Q: A loop arginine, held between acidic side chains from both antibody chains, stands out at this site. The target is a C-type lysozyme inhibitor domain-containing protein from an unclassified Acidovorax, and the binder is an antibody Fv, numbered sequentially along each chain.

Target: MQRVTTYACDRGPMLVVHWPAQPDGPALLEMNGRTVPLQPERVASGFGYGDGGTYIRGKGNTMYMHTPRALRVNCEAR

Starting binder: VH: QVQLQQWGAGLLKPSETLSLTCGVYGESLSGYLYSWVRQPPGKRLEWIGEIDSNGNTNYHPSLKSRVTISLDMSKNQFSLNLTSVTAADTAVYFCARVPLFNPNDEDPWGQGTLVTVSS VL: DIQMTQSPSFVSASVGDRVTITCRASQGDDLSLAWYQQKPGKAPKLVIYATSKLESGVPSRFSGSGSGTEFTLTISSLQPEDFATYYCQHHDKYYSFGQGTKLEIK

Here is the predicted structure of the unmutated complex.
Amino acid sequence: MQRVTTYACDRGPMLVVHWPAQPDGPALLEMNGRTVPLQPERVASGFGYGDGGTYIRGKGNTMYMHTPRALRVNCEAR
Amino acid sequence: QVQLQQWGAGLLKPSETLSLTCGVYGESLSGYLYSWVRQPPGKRLEWIGEIDSNGNTNYHPSLKSRVTISLDMSKNQFSLNLTSVTAADTAVYFCARVPLFNPNDEDPWGQGTLVTVSS
Amino acid sequence: DIQMTQSPSFVSASVGDRVTITCRASQGDDLSLAWYQQKPGKAPKLVIYATSKLESGVPSRFSGSGSGTEFTLTISSLQPEDFATYYCQHHDKYYSFGQGTKLEIK
């Protein structure tokens, strides 16, 4: 069973993250009914996942998302 | 196929309020972000702000005190108001959909509206 | 606030030439750096995102590179439709655009 967290963001749609079962596996970012696989990235603390354009970073109940052409959105787990 | 078309008055006097509207055709506003960007003649692009389908906004700090971006879901439109205009606000104004999530999503811009603030 | 400085401001080139345009950011994340093409009277079009990734439908003669605070856009063999003004753009808290590089036919 894969852990899932739903995030509410300061702008944009709800984001749903499907966390990998293996530590080195991809996270699946779901938004607007679409799913984007993100690979683990090295971070000092918390989590980081990206695909070379879109990335998420977070710790505890907070996360932010960056996309190639859009401003960062700041999100909290619900 | 999503398209953006914009309209509003293009000639203003100092101290008036700039008011532009952008209509979104072919898709619902729901689930996306929309923005306004301006370009003074011969100068660089300047981002003004953005709004999501729930009405949450983010404005450039240099314009925040004068700008309001609003959204009307029933008309599938969003708008820009910029108060107390001066000659420095003369620019071509563009509306755009923010290309966030899907690399296959279209990222249309409106056709642009030249707004001139006269004396 | 991120300041974007492009060089050169103006390029005169012939069809078939290689052209390189440079953008310096006062600070930044190279994954957030984009290049836009704008023709007169038209809205900008995205060419490169995330420093080096081609936007869908953009010809492979366009390429981007760079890291840290210095980035380049290269057109390997200039075509007539490539004459336009090019802007680099960085985003974090809000969008920051370079002043533009106008690419004209020699």

What are the mutants judged on?

A: Every statement about binding comes from a prediction of the interface, so structures and outcomes alike are computed, not measured. Each mutant is compared with the parent, the best design so far.

Q: What's the likely effect of light-chain Y49->R?

A: Likely a loss in binding. This framework tyrosine rests against target P68 and R69, the arginine you describe. The mutant has no reliable pose, but a positive charge beside R69 is plausibly a poor substitute for an aromatic ring.

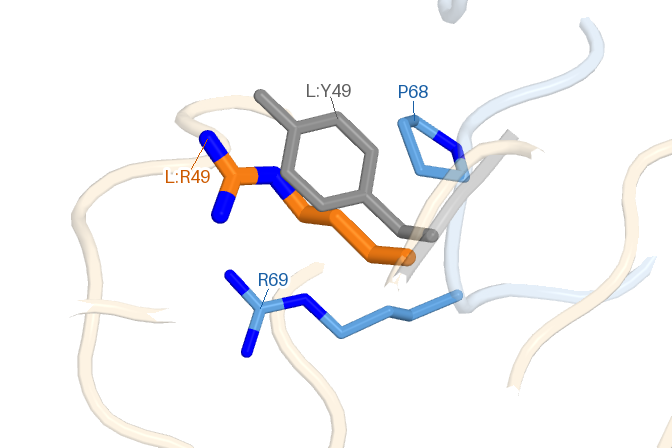
Light-chain Y49->R by target P68 and R69, with the old side chain gray, the new one orange and target residues blue. In every panel, a dashed line is a polar contact in that particular model; some don't hold up in repeat predictions, and the text doesn't count them.

Q: Does heavy-chain D52->N outperform the parent?

A: No, it is predicted to underperform badly. In CDR-H2, the aspartate hydrogen-bonds to the backbone of target G12. Asparagine is similar in size but neutral and a weaker acceptor, which may undermine that bond, though its placement is too uncertain to tell.

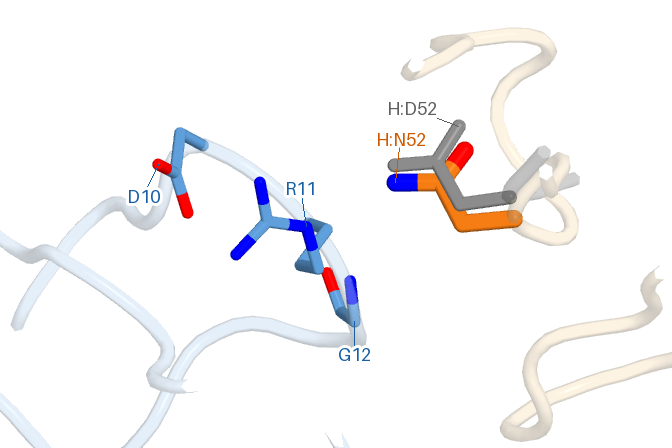
Heavy-chain D52->N beside target D10, R11 and G12.

Q: Tighter or looser binding after light-chain D29->S?

A: Neither, really, as modelled. Neither side chain at this CDR-L1 position keeps hold of the target here. Heavy-chain D52 picks up contact with target R11 without evident benefit, and the parent stays.

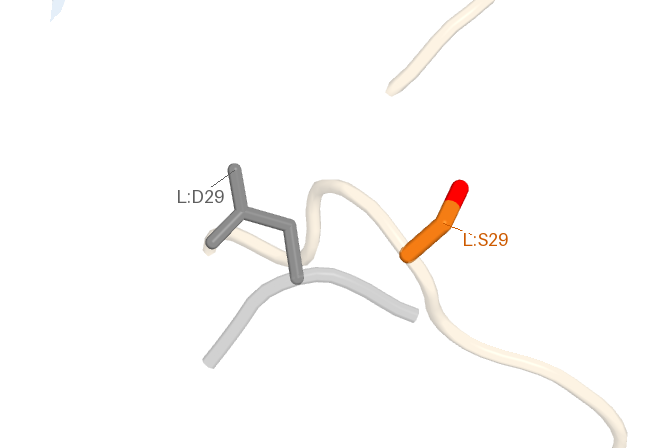
Light-chain D29->S, with the old binder overlaid on the new pose and no target residue near enough to draw.

Q: Does heavy-chain P99->K tend to improve or spoil binding?

A: It seems to do neither in the prediction, so proline stays. Both residues lie against target R69 from CDR-H3. Lysine brings like charges together, but its flexible chain may let it keep the contact at little cost.

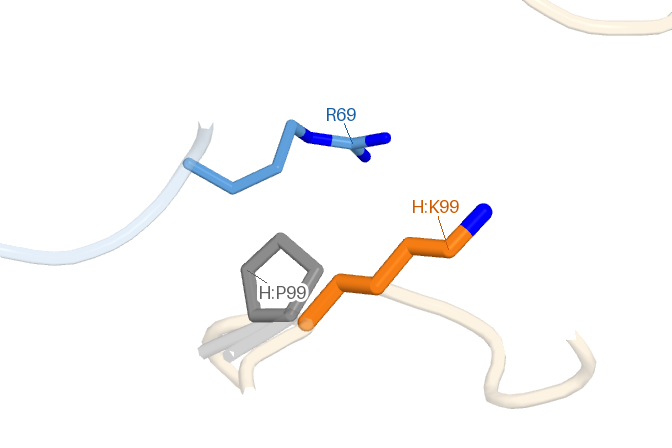
Heavy-chain P99->K next to target R69.

Q: Imagine the parent with only light-chain Y95->F. How would its affinity compare?

A: Its predicted affinity is higher, and it becomes the parent. This CDR-L3 ring still touches target A70 and L71, although the hydrogen bonds to the target backbone at R69 and L71 disappear. Heavy-chain L100 also meets target M65, so better nonpolar packing may outweigh the lost bonds in this pose.

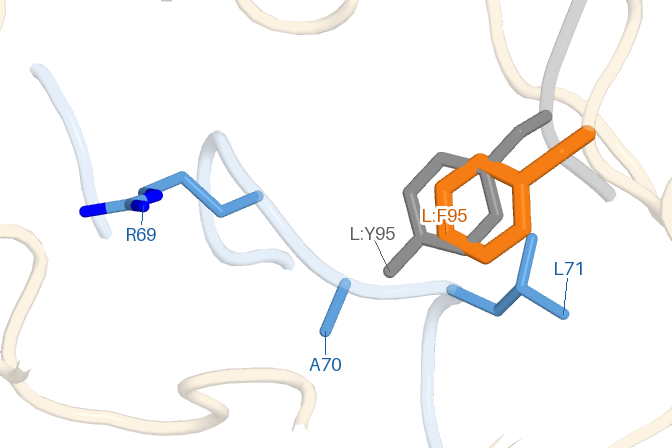
Light-chain Y95->F with target R69, A70 and L71.

Q: How does predicted affinity change with heavy-chain P99->E?

A: It falls. Proline sits against target R69, whereas glutamate only grazes target R34, R69 and A70 and forms no salt bridge. Since lysine keeps the contact and is tolerated, packing appears to matter more here than complementary charge.

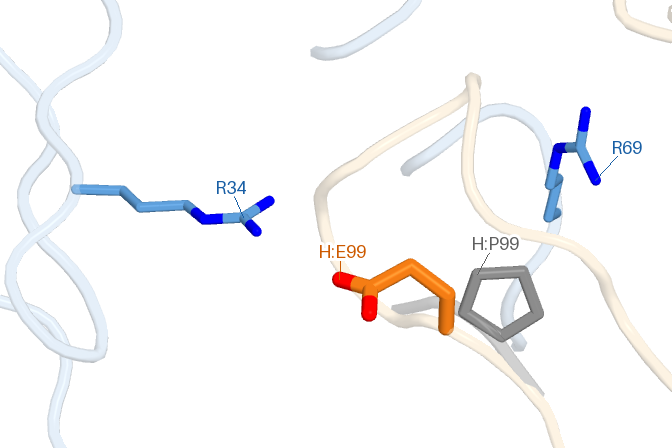
Heavy-chain P99->E near target R34 and R69.

Q: What is heavy-chain N56->P likely to do?

A: It likely weakens binding. Proline touches target R11 as asparagine does, but neighbouring heavy-chain E50 and N58 lose their packing against that arginine. Its rigid backbone may distort CDR-H2, and a new hydrogen bond from light-chain H91 to target H66 apparently cannot compensate.

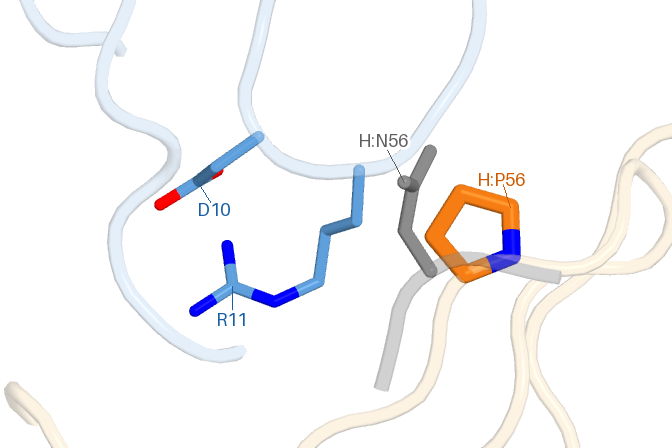
Heavy-chain N56->P beside target D10 and R11.

Q: Does the heavy-chain D52->Y mutant bind better than the parent?

A: Yes, it is predicted to, and it is carried forward. Aspartate touches target R11 and bonds to the G12 backbone. Tyrosine instead lies across target G12 and P13 and hydrogen-bonds to N32. A flat ring with a polar tip plausibly suits this glycine-proline surface.

The pose also shifts. Heavy-chain V98 and L100 reach target L71, and light-chain H91 bonds to the backbone of target R72. Meanwhile, heavy-chain W47 leaves target L71, and heavy-chain N56 and N58 stop leaning on target R11.

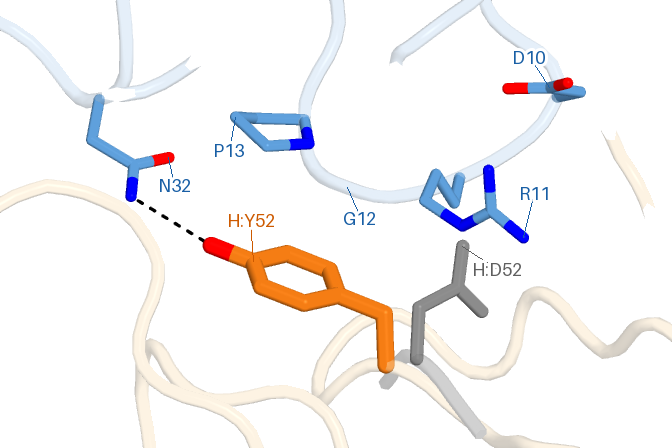
Heavy-chain D52->Y among target D10, R11, G12, P13 and N32.

Q: Is binding tighter or looser with heavy-chain N58->L?

A: Looser, by prediction. This CDR-H2 asparagine now hydrogen-bonds to the backbone of target D10. Leucine's side chain cannot, and it settles against target R11. The binder moves, gaining some contacts but losing those of heavy-chain V98 and L100 with target L71, and the bond from light-chain H91 to target R72. Asparagine may therefore help hold the new pose.

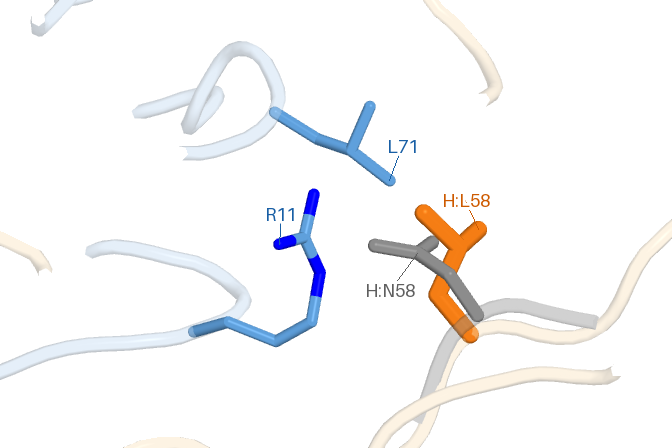
Heavy-chain N58->L with target R11 and L71, the old binder overlaid on the new pose.

Q: Would heavy-chain F101->A improve binding or spoil it?

A: It is expected to spoil it severely. This CDR-H3 phenylalanine covers target P13 and M31. No dependable pose emerges with alanine, whose methyl group is probably too small for that hydrophobic patch.

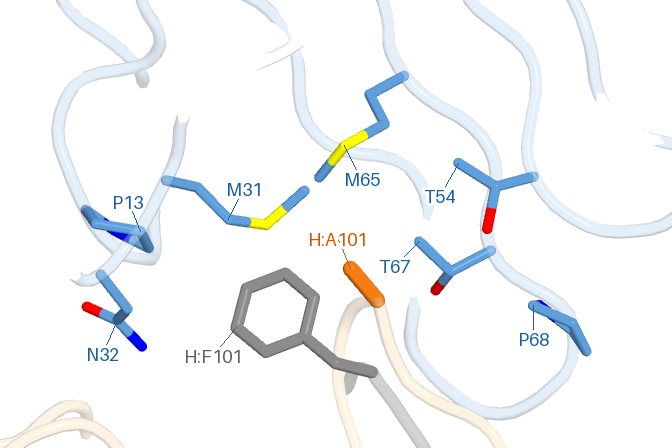
Heavy-chain F101->A with nearby target residues, including P13, M31, N32 and M65.

Q: Suppose only heavy-chain N56->Q changes. How does affinity compare?

A: Computed affinity is far lower. Asparagine only brushes target G12, while the longer glutamine bonds to the target backbone at C9 and D10 and touches R11. But the pose shifts: heavy-chain W47 and E50 replace V98 and L100 against target L71, and heavy-chain P103 leaves target P68. As with proline here, the cost seems to fall on contacts elsewhere.

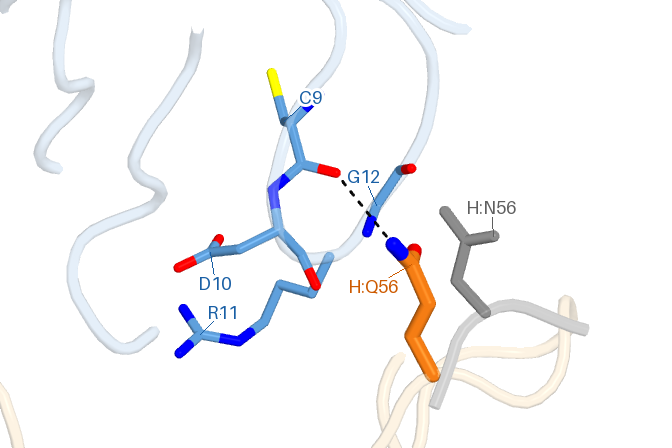
Heavy-chain N56->Q beside target C9, D10, R11 and G12.

Q: Describe the change in predicted affinity from light-chain F95->Y.

A: It rises, and this reversion becomes the parent. Phenylalanine rests on target L71, while tyrosine only skims target R11 and L71, so the contacts do not explain the gain. The preference may have reversed because heavy-chain Y52 has changed the pose.

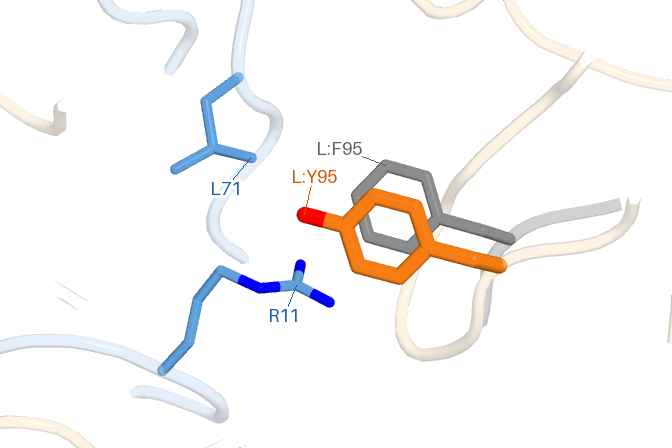
Light-chain F95->Y near target R11 and L71.

Q: What's the likely effect of heavy-chain Y52->R?

A: Likely a large loss in binding. The ring that meets target G12, P13 and N32 is gone, and the mutant cannot be placed with confidence. Arginine may fit that surface poorly and be repelled by nearby target R11.

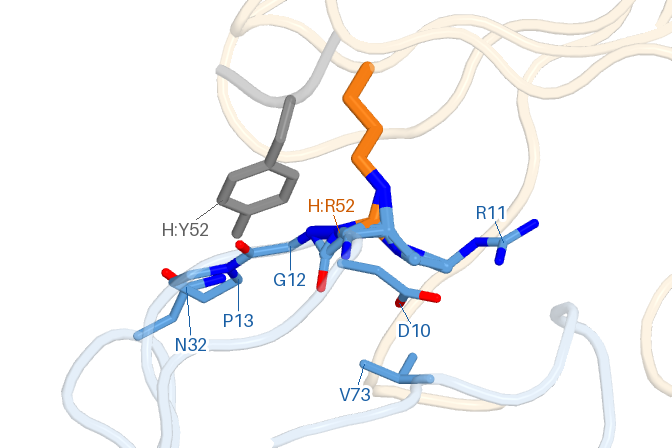
Heavy-chain Y52->R with target residues including R11, G12, P13 and N32.

Q: Does heavy-chain L100->I outperform the parent?

A: No, they are predicted to perform alike, and leucine stays. Isoleucine loses packing against target T67 but keeps the backbone hydrogen bond to it, along with the contact with target L71. Those shared features may be what counts at this CDR-H3 position.

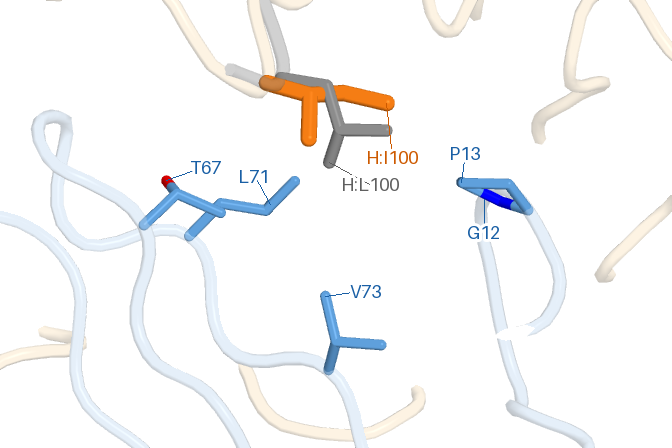
Heavy-chain L100->I among target G12, P13, T67, L71 and V73.

Q: Tighter or looser after heavy-chain Y52->L?

A: Much looser, as modelled, with no trustworthy pose. Leucine has neither tyrosine's flat face for target G12 and P13 nor its hydroxyl for target N32, which suggests that hydrophobic bulk alone is not enough.

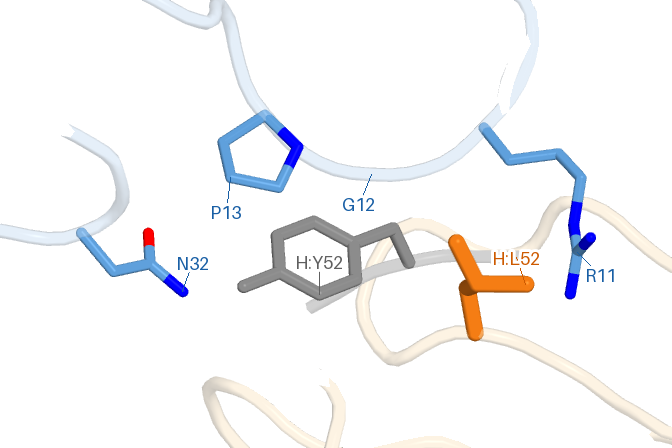
Heavy-chain Y52->L beside target R11, G12, P13 and N32.

Q: Which design comes out best overall?

A: The one that differs from the start only by heavy-chain D52->Y, since light-chain position 95 is tyrosine again. It is predicted to bind far better than the start, with a confidently modelled interface.

Final binder: VH: QVQLQQWGAGLLKPSETLSLTCGVYGESLSGYLYSWVRQPPGKRLEWIGEIYSNGNTNYHPSLKSRVTISLDMSKNQFSLNLTSVTAADTAVYFCARVPLFNPNDEDPWGQGTLVTVSS VL: DIQMTQSPSFVSASVGDRVTITCRASQGDDLSLAWYQQKPGKAPKLVIYATSKLESGVPSRFSGSGSGTEFTLTISSLQPEDFATYYCQHHDKYYSFGQGTKLEIK

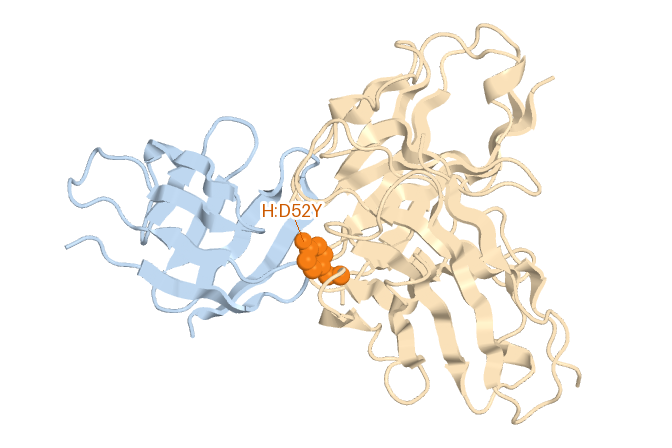
The final complex, with the target pale blue, the binder pale orange and the side chain from heavy-chain D52->Y as orange spheres.

Q: What does this target want from a binder?

A: The predictions favor aromatic rings around target P13: heavy-chain Y52, which also reaches target G12 and N32, and heavy-chain F101, which also covers target M31. Target L71 takes aliphatic side chains, from heavy-chain V98 and either leucine or isoleucine at heavy-chain position 100.

The target's arginines pair with acids: R11 with heavy-chain E50, R69 with heavy-chain D107 and light-chain E55, and R72 with light-chain D92 and, in the final pose, D29. No mutant directly tests these salt bridges. The predictions also favor keeping light-chain Y49 against target R69 and asparagines at heavy-chain positions 56 and 58, while the better ring at light-chain position 95 depends on its surroundings.

They disfavor asparagine, arginine or leucine at heavy-chain position 52, alanine at 101 and glutamate at 99, as well as arginine at light-chain position 49. They also caution against new local contacts that come at the price of pulling CDR-H3 away from target L71.